# Side-chain substitutions in a nanobody designed against deuterolysin

A surface that mixes opposite charges with nonpolar patches poses a problem of placement: a binder must cover the hydrocarbon while giving a partner to any charged group it shields from water. The site considered here, on deuterolysin from Pyricularia, is such a surface, built largely from helices and loops. The binder is a 126-residue nanobody (VHH). All structures and effects described here come from computational prediction, and none from measurement.

Target sequence: MLFLFILGYLYTPATSAFINTGTFLQPINNYKEFSNDIHGALNKRAYIQKGSQCSSSEASEIRGALESCAVLAQHAFHAVKSDEELFEFIFKTDSTDIQDLVEQNFKKLYEECSRKEDEVYITCEDETGKCKENQGYKNVLGYARIAKEQIVICPNFFNQPESSSEITATNQDTTIMHELAHIILDLPEDFGYEWTGVHKLDSTKSIKNPDSYVIFAQCARYGSCY

Starting nanobody: QVQLVESGGGLVQAGGSLRLSCAVSGRTSRLNAMGWFRQAPGKEREFVAGIILFSDKTYVADSAKGRFTISRDNAKNSVYLQMDSLKPEDTALYYCAASGNLYALTLYGPDEYTYWGQGTQVTVSS

A model of the two together, with the target as the first chain:
């Protein structure tokens, strides 16, 4: 619990890999430019698939969630190497090869959340009926159809906040990141959910677990998780 | 959603050279690693060479070190295996493979690769 963050560390050129050949992904005096860049890309029609069956209000909320997902992914990307204590706490290893892999994975998530790669289709139409499946009182917020490269947003998604500083909260942005991880990172299984499920995993399972990425990103954005 | 097509195989005399190509299509931005494997009749598929796409680190099996080189061309979405000083024991069906993950952090295991080509035959005559 020795998170002495100096703002300069959060704004190091560790994100320079994102600015290759004219992209403008930079830390803070560039963080505003990065945020503006996210807004510009998403405003250029952060894209909900045509025929998606999402109302205009629903599409607007999903775009906001995508913007917040991109911010989560950016903080996570930077933190992989700048906060090695957090990395080891979540991913259970200090391996630089695994750091390189996870850093790349957050770059992939950032690019999809900011719609630079725009390859996953988002729909509100629940063809499979999985939104209604219930293990007790809980309804599914969304799910990934990996073979179709599609995310289905369920009605209860719109009852959740867009984002929250509660590290363990389930939000619209964390739900989006979780489902994107299944598709973009080729993670077909969930080995653990939420804080408790994530904490139990060894390094082999952590790097294959969508919620391990989500919890790490929440911790990176909102500060120490312990 | 990734497709791999090998080419460049054929018949070559011992001591000769061949260059195998693997054309990659689909969602190539998601790939983390590519590799070449080979399978001789009656044997298990074995690792030949691999490349980590986000760092360009390469790995070559001991049996091929100093003779084979893996490389890539992002503009053509292609990965290559340059094979020099070929020996009759290099005769095999050569497969291109790709992975959207890299979670074992080894390039040797065929189980780490999600996508596979159909293979191209390399035959090295004495």
């Amino acid at each position: 619990m020795l998170f002495l963050f100096i703002l300069g560390y959060l704004y190091t050129p560790a994100t320079s890999a994102f600015i290759n050949t004219g992209t403008f992904l930079q830390p803070i005096n560039n963080y505003k430019e990065f945020s503006n860049d996210i807004h510009g890309a998403l405003n250029k029609r952060a894209y909900i698939q045509k025929g998606s069956q999402c109302s205009s209000s629903e599409a607007s909320e999903i775009r906001g969630a995508l913007e917040s997902c991109a911010v989560l992914a950016q903080h996570a990307f930077h933190a992989v190497k700048s906060d090695e204590e957090l990395f080891e706490f979540i991913f259970k290893t200090d391996s630089t090869d695994i750091q390189d892999l996870v850093e790349q994975n957050f770059k992939k998530l950032y690019e999809e959340c900011s719609r630079k790669e725009d390859e996953v289709y988002i729909t509100c139409e629940d063809e499979t009926g999985k939104c209604k499946e219930n293990q007790g009182y809980k309804n599914v917020l969304g799910y990934a159809r990996i073979a179709k490269e599609q995310i289905v947003i369920c009605p209860n998604f719109f009852n959740q906040p867009e984002s929250s500083s509660e590290i363990t909260a389930t939000n619209q942005d964390t739900t989006i990141m979780h489902e994107l991880a299944h598709i973009i990172l080729d993670l077909p299984e969930d080995f653990g959910y939420e804080w408790t499920g994530v904490h139990k995993l060894d390094s082999t399972k952590s790097i294959k677990n969508p919620d391990s990425y989500v919890i790490f990103a929440q911790c990176a954005r909102y500060g120490s998780c312990y | 959603q990734v497709q791999l097509v090998e080419s460049g195989g054929g018949l070559v005399q011992a001591g000769g050279s061949l260059r195998l190509s693997c054309a990659v299509s689909g969602r190539t931005s998601r790939l983390n690693a590519m590799g070449w494997f080979r399978q001789a009749p009656g044997k298990e598929r074995e690792f030949v060479a691999g490349i980590i796409l986000f760092s360009d680190k390469t790995y070559v099996a001991d049996s091929a070190k100093g003779r084979f080189t893996i490389s890539r061309d992002n503009a053509k979405n292609s990965v290559y295996l340059q094979m020099d000083s070929l020996k009759p024991e290099d005769t095999a069906l050569y497969y291109c493979a790709a992975s959207g993950n890299l979670y074992a952090l080894t390039l040797y295991g065929p189980d780490e690769y999600t996508y596979w080509g159909q293979g191209t035959q390399v035959t090295v005559s004495s």

Residues are numbered sequentially along each chain, without an antibody numbering scheme. Substitutions are always in the binder, and each variant is made from, and compared with, the running best.

## 1. G100→W

In the starting design, G100 of CDR3 forms a backbone hydrogen bond to target K108. Replacing it with tryptophan is predicted to destabilize the complex, and the starting design is retained. The variant has no reliably modelled binding mode, so its contacts are unknown. The indole may be too large for a position that previously held no side chain.

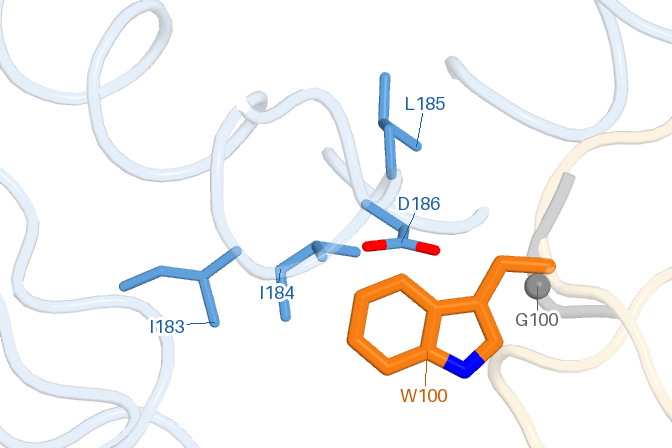
G100→W overlaid on the earlier pose near target I183, I184, L185 and D186, with the old residue in gray, the new in orange and the target's in blue. These views use one predicted model apiece and draw its polar contacts as dashes; the text counts only contacts that most of the models share.

## 2. R30→I

R30, in CDR1, forms salt bridges with target E119 and E149, while its backbone hydrogen-bonds to target K108. With isoleucine here, predicted affinity is lower, and the change is dropped. The binder cannot be placed with confidence. A short hydrocarbon offers nothing to the carboxylates, so lost charge pairing is a likely cause.

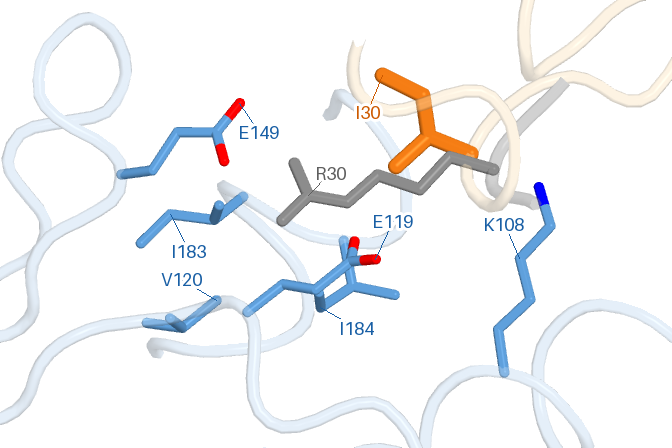
R30→I overlaid on the earlier pose, with target K108, E119, E149 and I184.

## 3. N32→E

N32, also in CDR1, hydrogen-bonds to target K108. Glutamate is expected to reduce affinity sharply, leaving the starting design as the running best. No dependable pose emerges. Although a negative charge should suit a lysine, glutamate is a methylene longer than asparagine and may carry its carboxylate beyond the useful position.

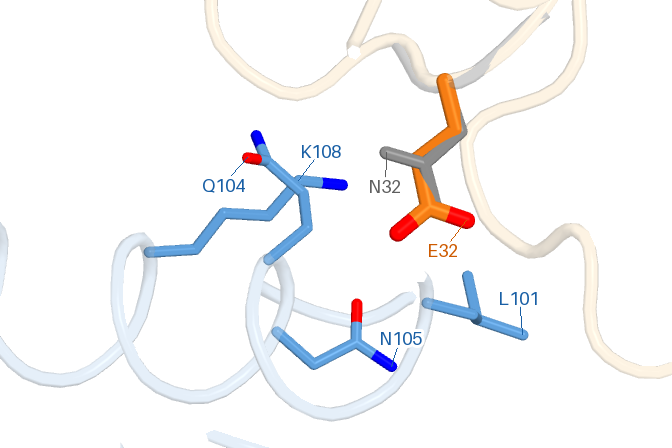
N32→E overlaid on the earlier pose, with target L101, Q104, N105 and K108.

## 4. Y103→M

The CDR3 residue Y103 rests against target I207 and K208. Methionine is predicted to be deleterious and is not kept. The resulting arrangement is too uncertain to read contacts from, but a flexible thioether may be a poor substitute for the broad, rigid face of the phenol ring.

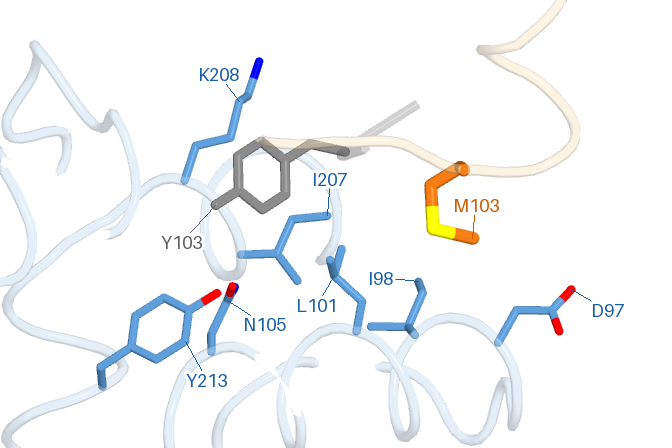
Y103→M overlaid on the earlier pose, with target residues including L101, N105, I207 and K208.

## 5. N32→D

This variant returns to the asparagine that hydrogen-bonds to target K108 and exchanges it for aspartate. The substitution is predicted to stabilize the complex, and the variant becomes the running best.

D32 forms a salt bridge with the lysine. The binder also repositions, so that its S29 hydrogen-bonds to target E117 and its M34 and L53 lie against target F24. Aspartate adds charge while keeping the length of asparagine, and the contrast with glutamate suggests that the charge helps only at this shorter reach.

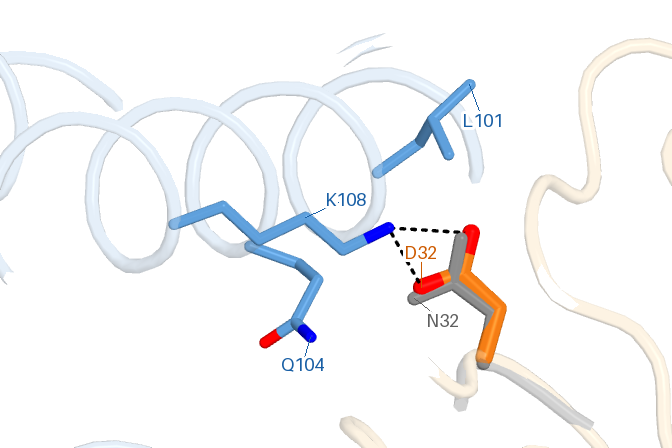
N32→D with the previous binder overlaid on the new pose, beside target L101, Q104 and K108.

## 6. L102→G

L102 in CDR3 makes only marginal contact with target L101. When it becomes glycine, the modelled interaction gets much weaker, and the leucine is retained.

G102 still grazes the same residue, but the pose changes. Binder Y103 loses its hydrogen bonds to target N105 and the backbone of target L185, while binder Q1 and E112 gain polar contacts with target E149 and K208, respectively. The leucine may matter chiefly for shaping CDR3 and presenting the neighboring tyrosine.

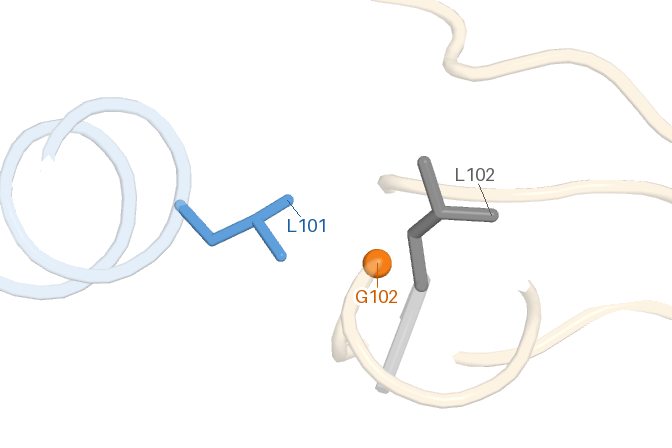
L102→G beside target L101.

## 7. F54→Y

F54 in CDR2 lies against D100, L101 and Q104 on a target helix. Tyrosine is expected to enhance affinity and is carried forward together with D32.

Y54 covers the same residues, while a shift in pose takes binder V24, M34 and L53 away from target F24. A hydroxyl may suit this partly polar patch, but no new hydrogen bond appears, and the contacts do not explain the gain.

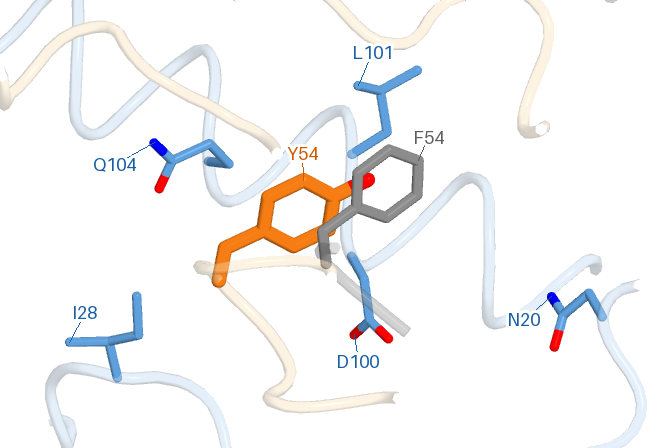
F54→Y with target residues including D100, L101 and Q104.

## 8. D56→Y and L102→A

D56 in CDR2 just brushes target L25, and L102 does the same to target L101. Together, the substitutions are predicted to be strongly deleterious, and neither is kept.

In the altered pose, Y56 has no persistent partner and A102 remains at the margin of target L101. The effects cannot be separated, although the result agrees with variant 6 in suggesting that a small residue at binder position 102 supports the loop poorly.

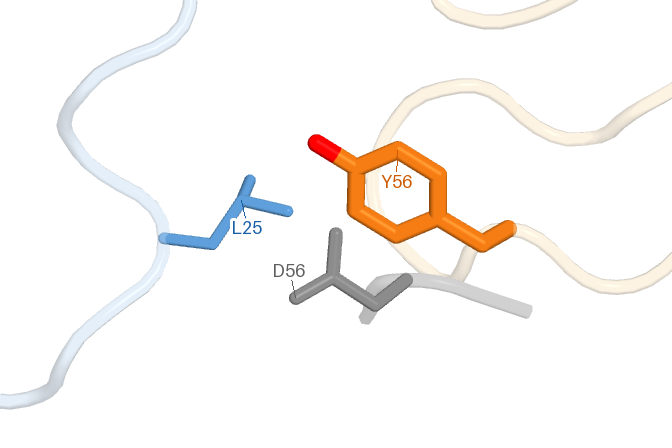
D56→Y beside target L25.

## 9. R30→H

In the running best, R30 pairs with target E119 and E149, lies against target I184 and hydrogen-bonds through its backbone to target K108. Histidine gives a lower predicted affinity, so arginine stays.

H30 preserves the backbone bond and packs against target K108 and I184, but the salt bridges from this position disappear. Binder R27 picks up a salt bridge to target E119 as the pose adjusts, apparently without making up the loss. Histidine, shorter and mostly neutral, probably lacks the reach and charge this acidic patch calls for.

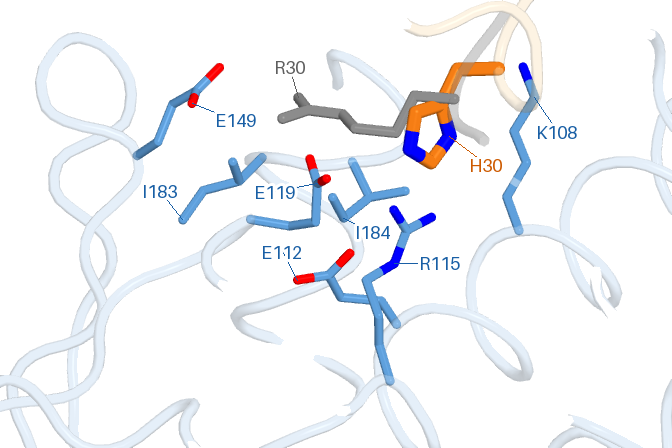
R30→H with target residues including K108, E119, E149 and I184.

## 10. Y54→L and L107→I

Y54 covers target D100, L101 and Q104, whereas L107 in CDR3 has no consistent contact with the target. This pair is predicted to destabilize the complex substantially, and the running best is unchanged.

The binder moves, and L54 meets target E103 and Q104 while leaving target D100 and L101. I107 also lacks a stable partner. Loss of the flat aromatic surface is a plausible cause, but an effect of the β-branched isoleucine on CDR3 cannot be excluded.

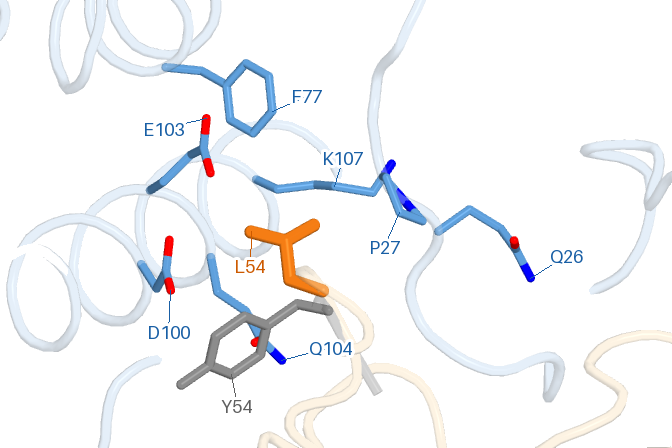
Y54→L with target residues including D100, E103 and Q104.

## 11. G100→T

G100 still engages target K108 through its backbone alone. With threonine in its place, the modelled interaction gets stronger, and T100 joins D32 and Y54 in the running best.

The pose adjusts, the backbone bond survives, and T100 adds a hydrogen bond to target D186. Set against the tryptophan result, this suggests room for a compact side chain, especially one that can donate a hydrogen bond to the carboxylate.

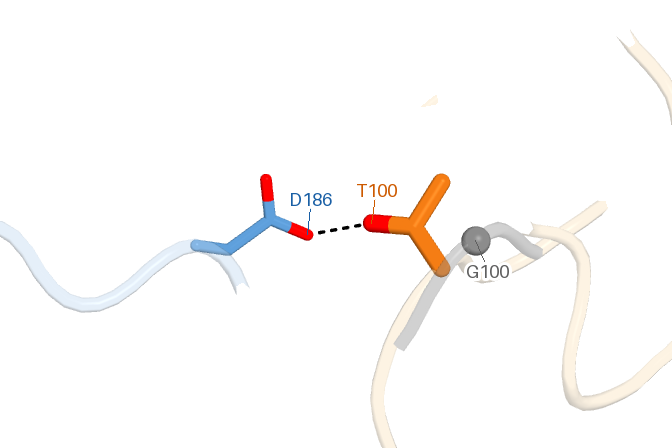
G100→T beside target D186.

## 12. T100→L and L105→V

T100 hydrogen-bonds to target K108 and D186, and L105, further along CDR3, packs against target I98. The double substitution is expected to reduce affinity and is discarded.

L100 keeps the backbone bond to the lysine but has no hydroxyl to offer the aspartate, and V105 makes no lasting contact. Binder D32 also loses a hydrogen bond to target Q104 as the pose changes. The outcome fits a preference for a small polar residue at binder position 100, though either substitution could be responsible.

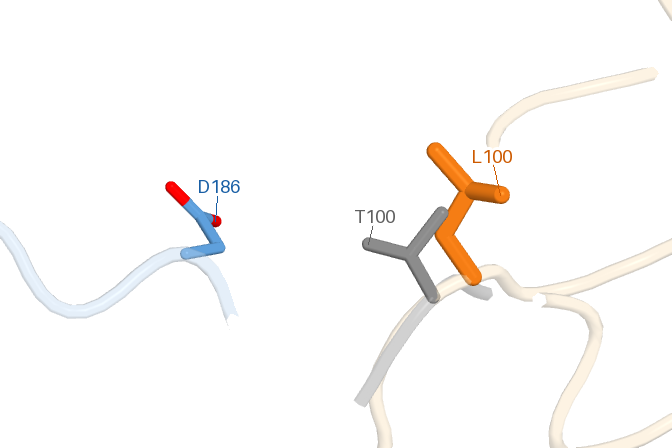
T100→L beside target D186.

## 13. D32→W

D32 forms a salt bridge with target K108 and a hydrogen bond to target Q104. Predicted affinity is far lower with tryptophan, and aspartate is retained. The model settles on no trustworthy pose. Tryptophan removes the charge and adds considerable bulk, and, as with glutamate, the position seems intolerant of anything larger than asparagine or aspartate.

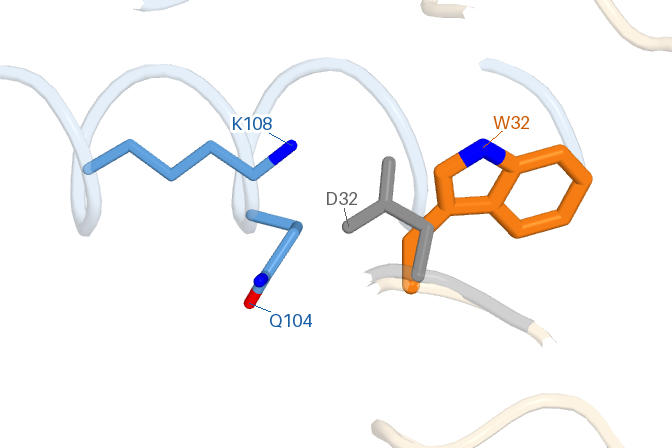
D32→W overlaid on the earlier pose, with target Q104 and K108.

## 14. R30→G

Alongside its contacts with target K108, E119, E149 and I184, R30 now hydrogen-bonds to the backbone of target I183. Glycine is predicted to destabilize the complex severely and is not adopted. The binder's placement becomes uncertain. Removing the side chain forfeits charge pairing and packing together, and it may also loosen CDR1. Like isoleucine and histidine, glycine cannot supply a positive charge at long reach.

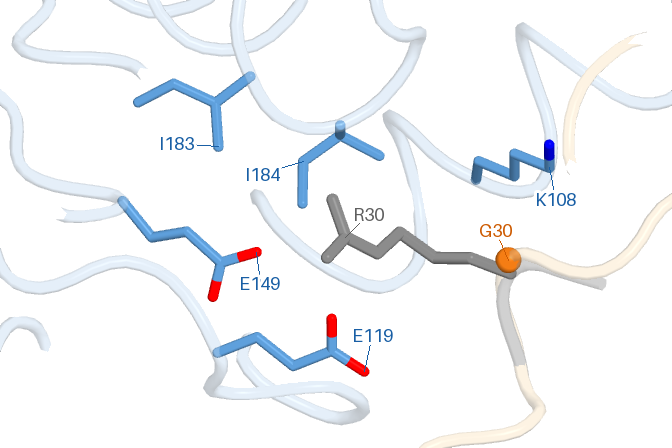
R30→G overlaid on the earlier pose, with target K108, E119, E149, I183 and I184.

## 15. Y103→M

This substitution recurs in a different background, where Y103 packs against target L101, L187, I207 and K208 and hydrogen-bonds to target N105 and the backbone of target L185. The modelled interaction gets considerably weaker, so tyrosine stays.

M103 touches the same packing partners but forms none of the hydrogen bonds. In the shifted pose, binder T100 loses its bond to target D186, and binder K57 comes against target G8. Nonpolar contact alone appears insufficient: the rigid ring, and in this pose its hydroxyl, probably help to seat CDR3.

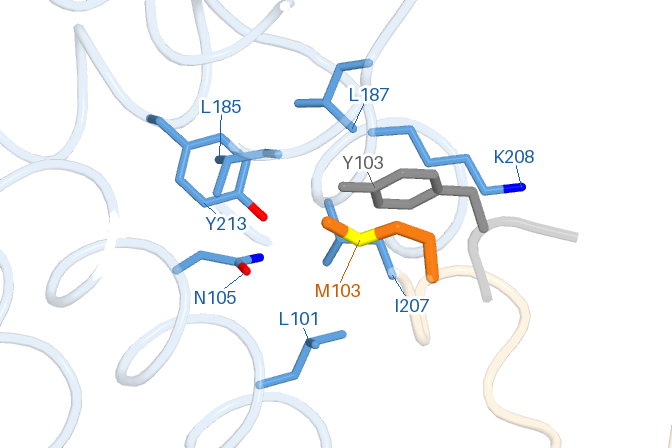
Y103→M with target L101, N105, L185, L187, I207 and K208.

## 16. N101→G and L105→E

In CDR3, N101 hydrogen-bonds to target D186 and L105 rests on target I98. The combination is predicted to be beneficial, and both substitutions are carried forward.

G101 lightly touches target L101, and E105 has no regular partner. As the pose shifts, binder Y103 gains packing against target D97 and I98 but gives up its hydrogen bond to target N105. Binder D32 loses its bond to target Q104, and binder T100 its backbone bond to target K108. Glycine might let the loop resettle, and glutamate might be comfortable facing solvent, but neither is tested alone and the contacts leave the gain largely unexplained.

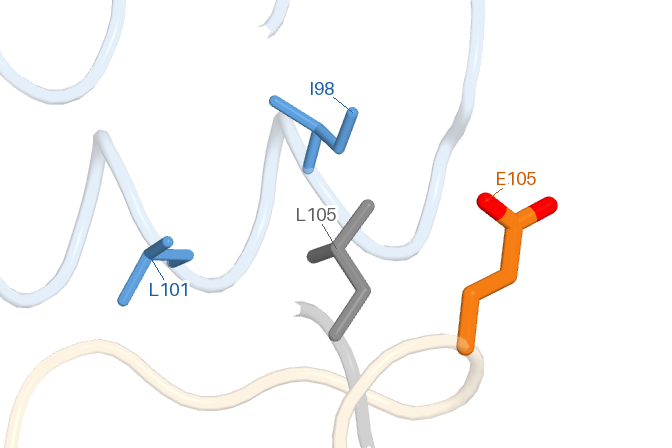
L105→E with target I98 and L101.

## The final design and what the site favors

Variant 16 is the best design overall, carrying N32→D, F54→Y, G100→T, N101→G and L105→E. Its interface is modelled with confidence, and its predicted affinity is much higher than that of the starting nanobody.

Final nanobody: QVQLVESGGGLVQAGGSLRLSCAVSGRTSRLDAMGWFRQAPGKEREFVAGIILYSDKTYVADSAKGRFTISRDNAKNSVYLQMDSLKPEDTALYYCAASTGLYAETLYGPDEYTYWGQGTQVTVSS

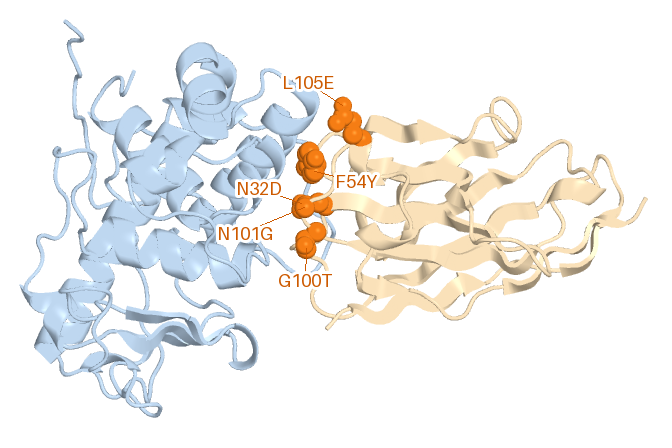
The final complex, with the target in pale blue, the binder in pale orange and the side chains that differ from the start as orange spheres.

The predictions favor complementary charges of the appropriate length. In CDR1, R30 reaches target E119 and E149 while also engaging target I183 and I184, and the short acid D32 pairs with target K108. Binder R27 shares the same glutamates, and binder K57 pairs with target D97 and D100, although neither is varied here.

They also favor tyrosine at binder position 54, over target D100, L101 and Q104, and at binder position 103, against target D97, I98, L101 and I207. Binder position 100 suits a small hydroxyl-bearing residue directed at target D186. G101 and E105 are supported only as a pair.

The changes to avoid, on these predictions, are shorter or uncharged residues at binder position 30, larger ones at 32, bulky hydrophobes at 100 and methionine at 103. Loss of the ring at 54 is also suspect, though it is tested only alongside another substitution. Binder L102 is best left intact, since trimming it is predicted to be costly even though it scarcely meets the target.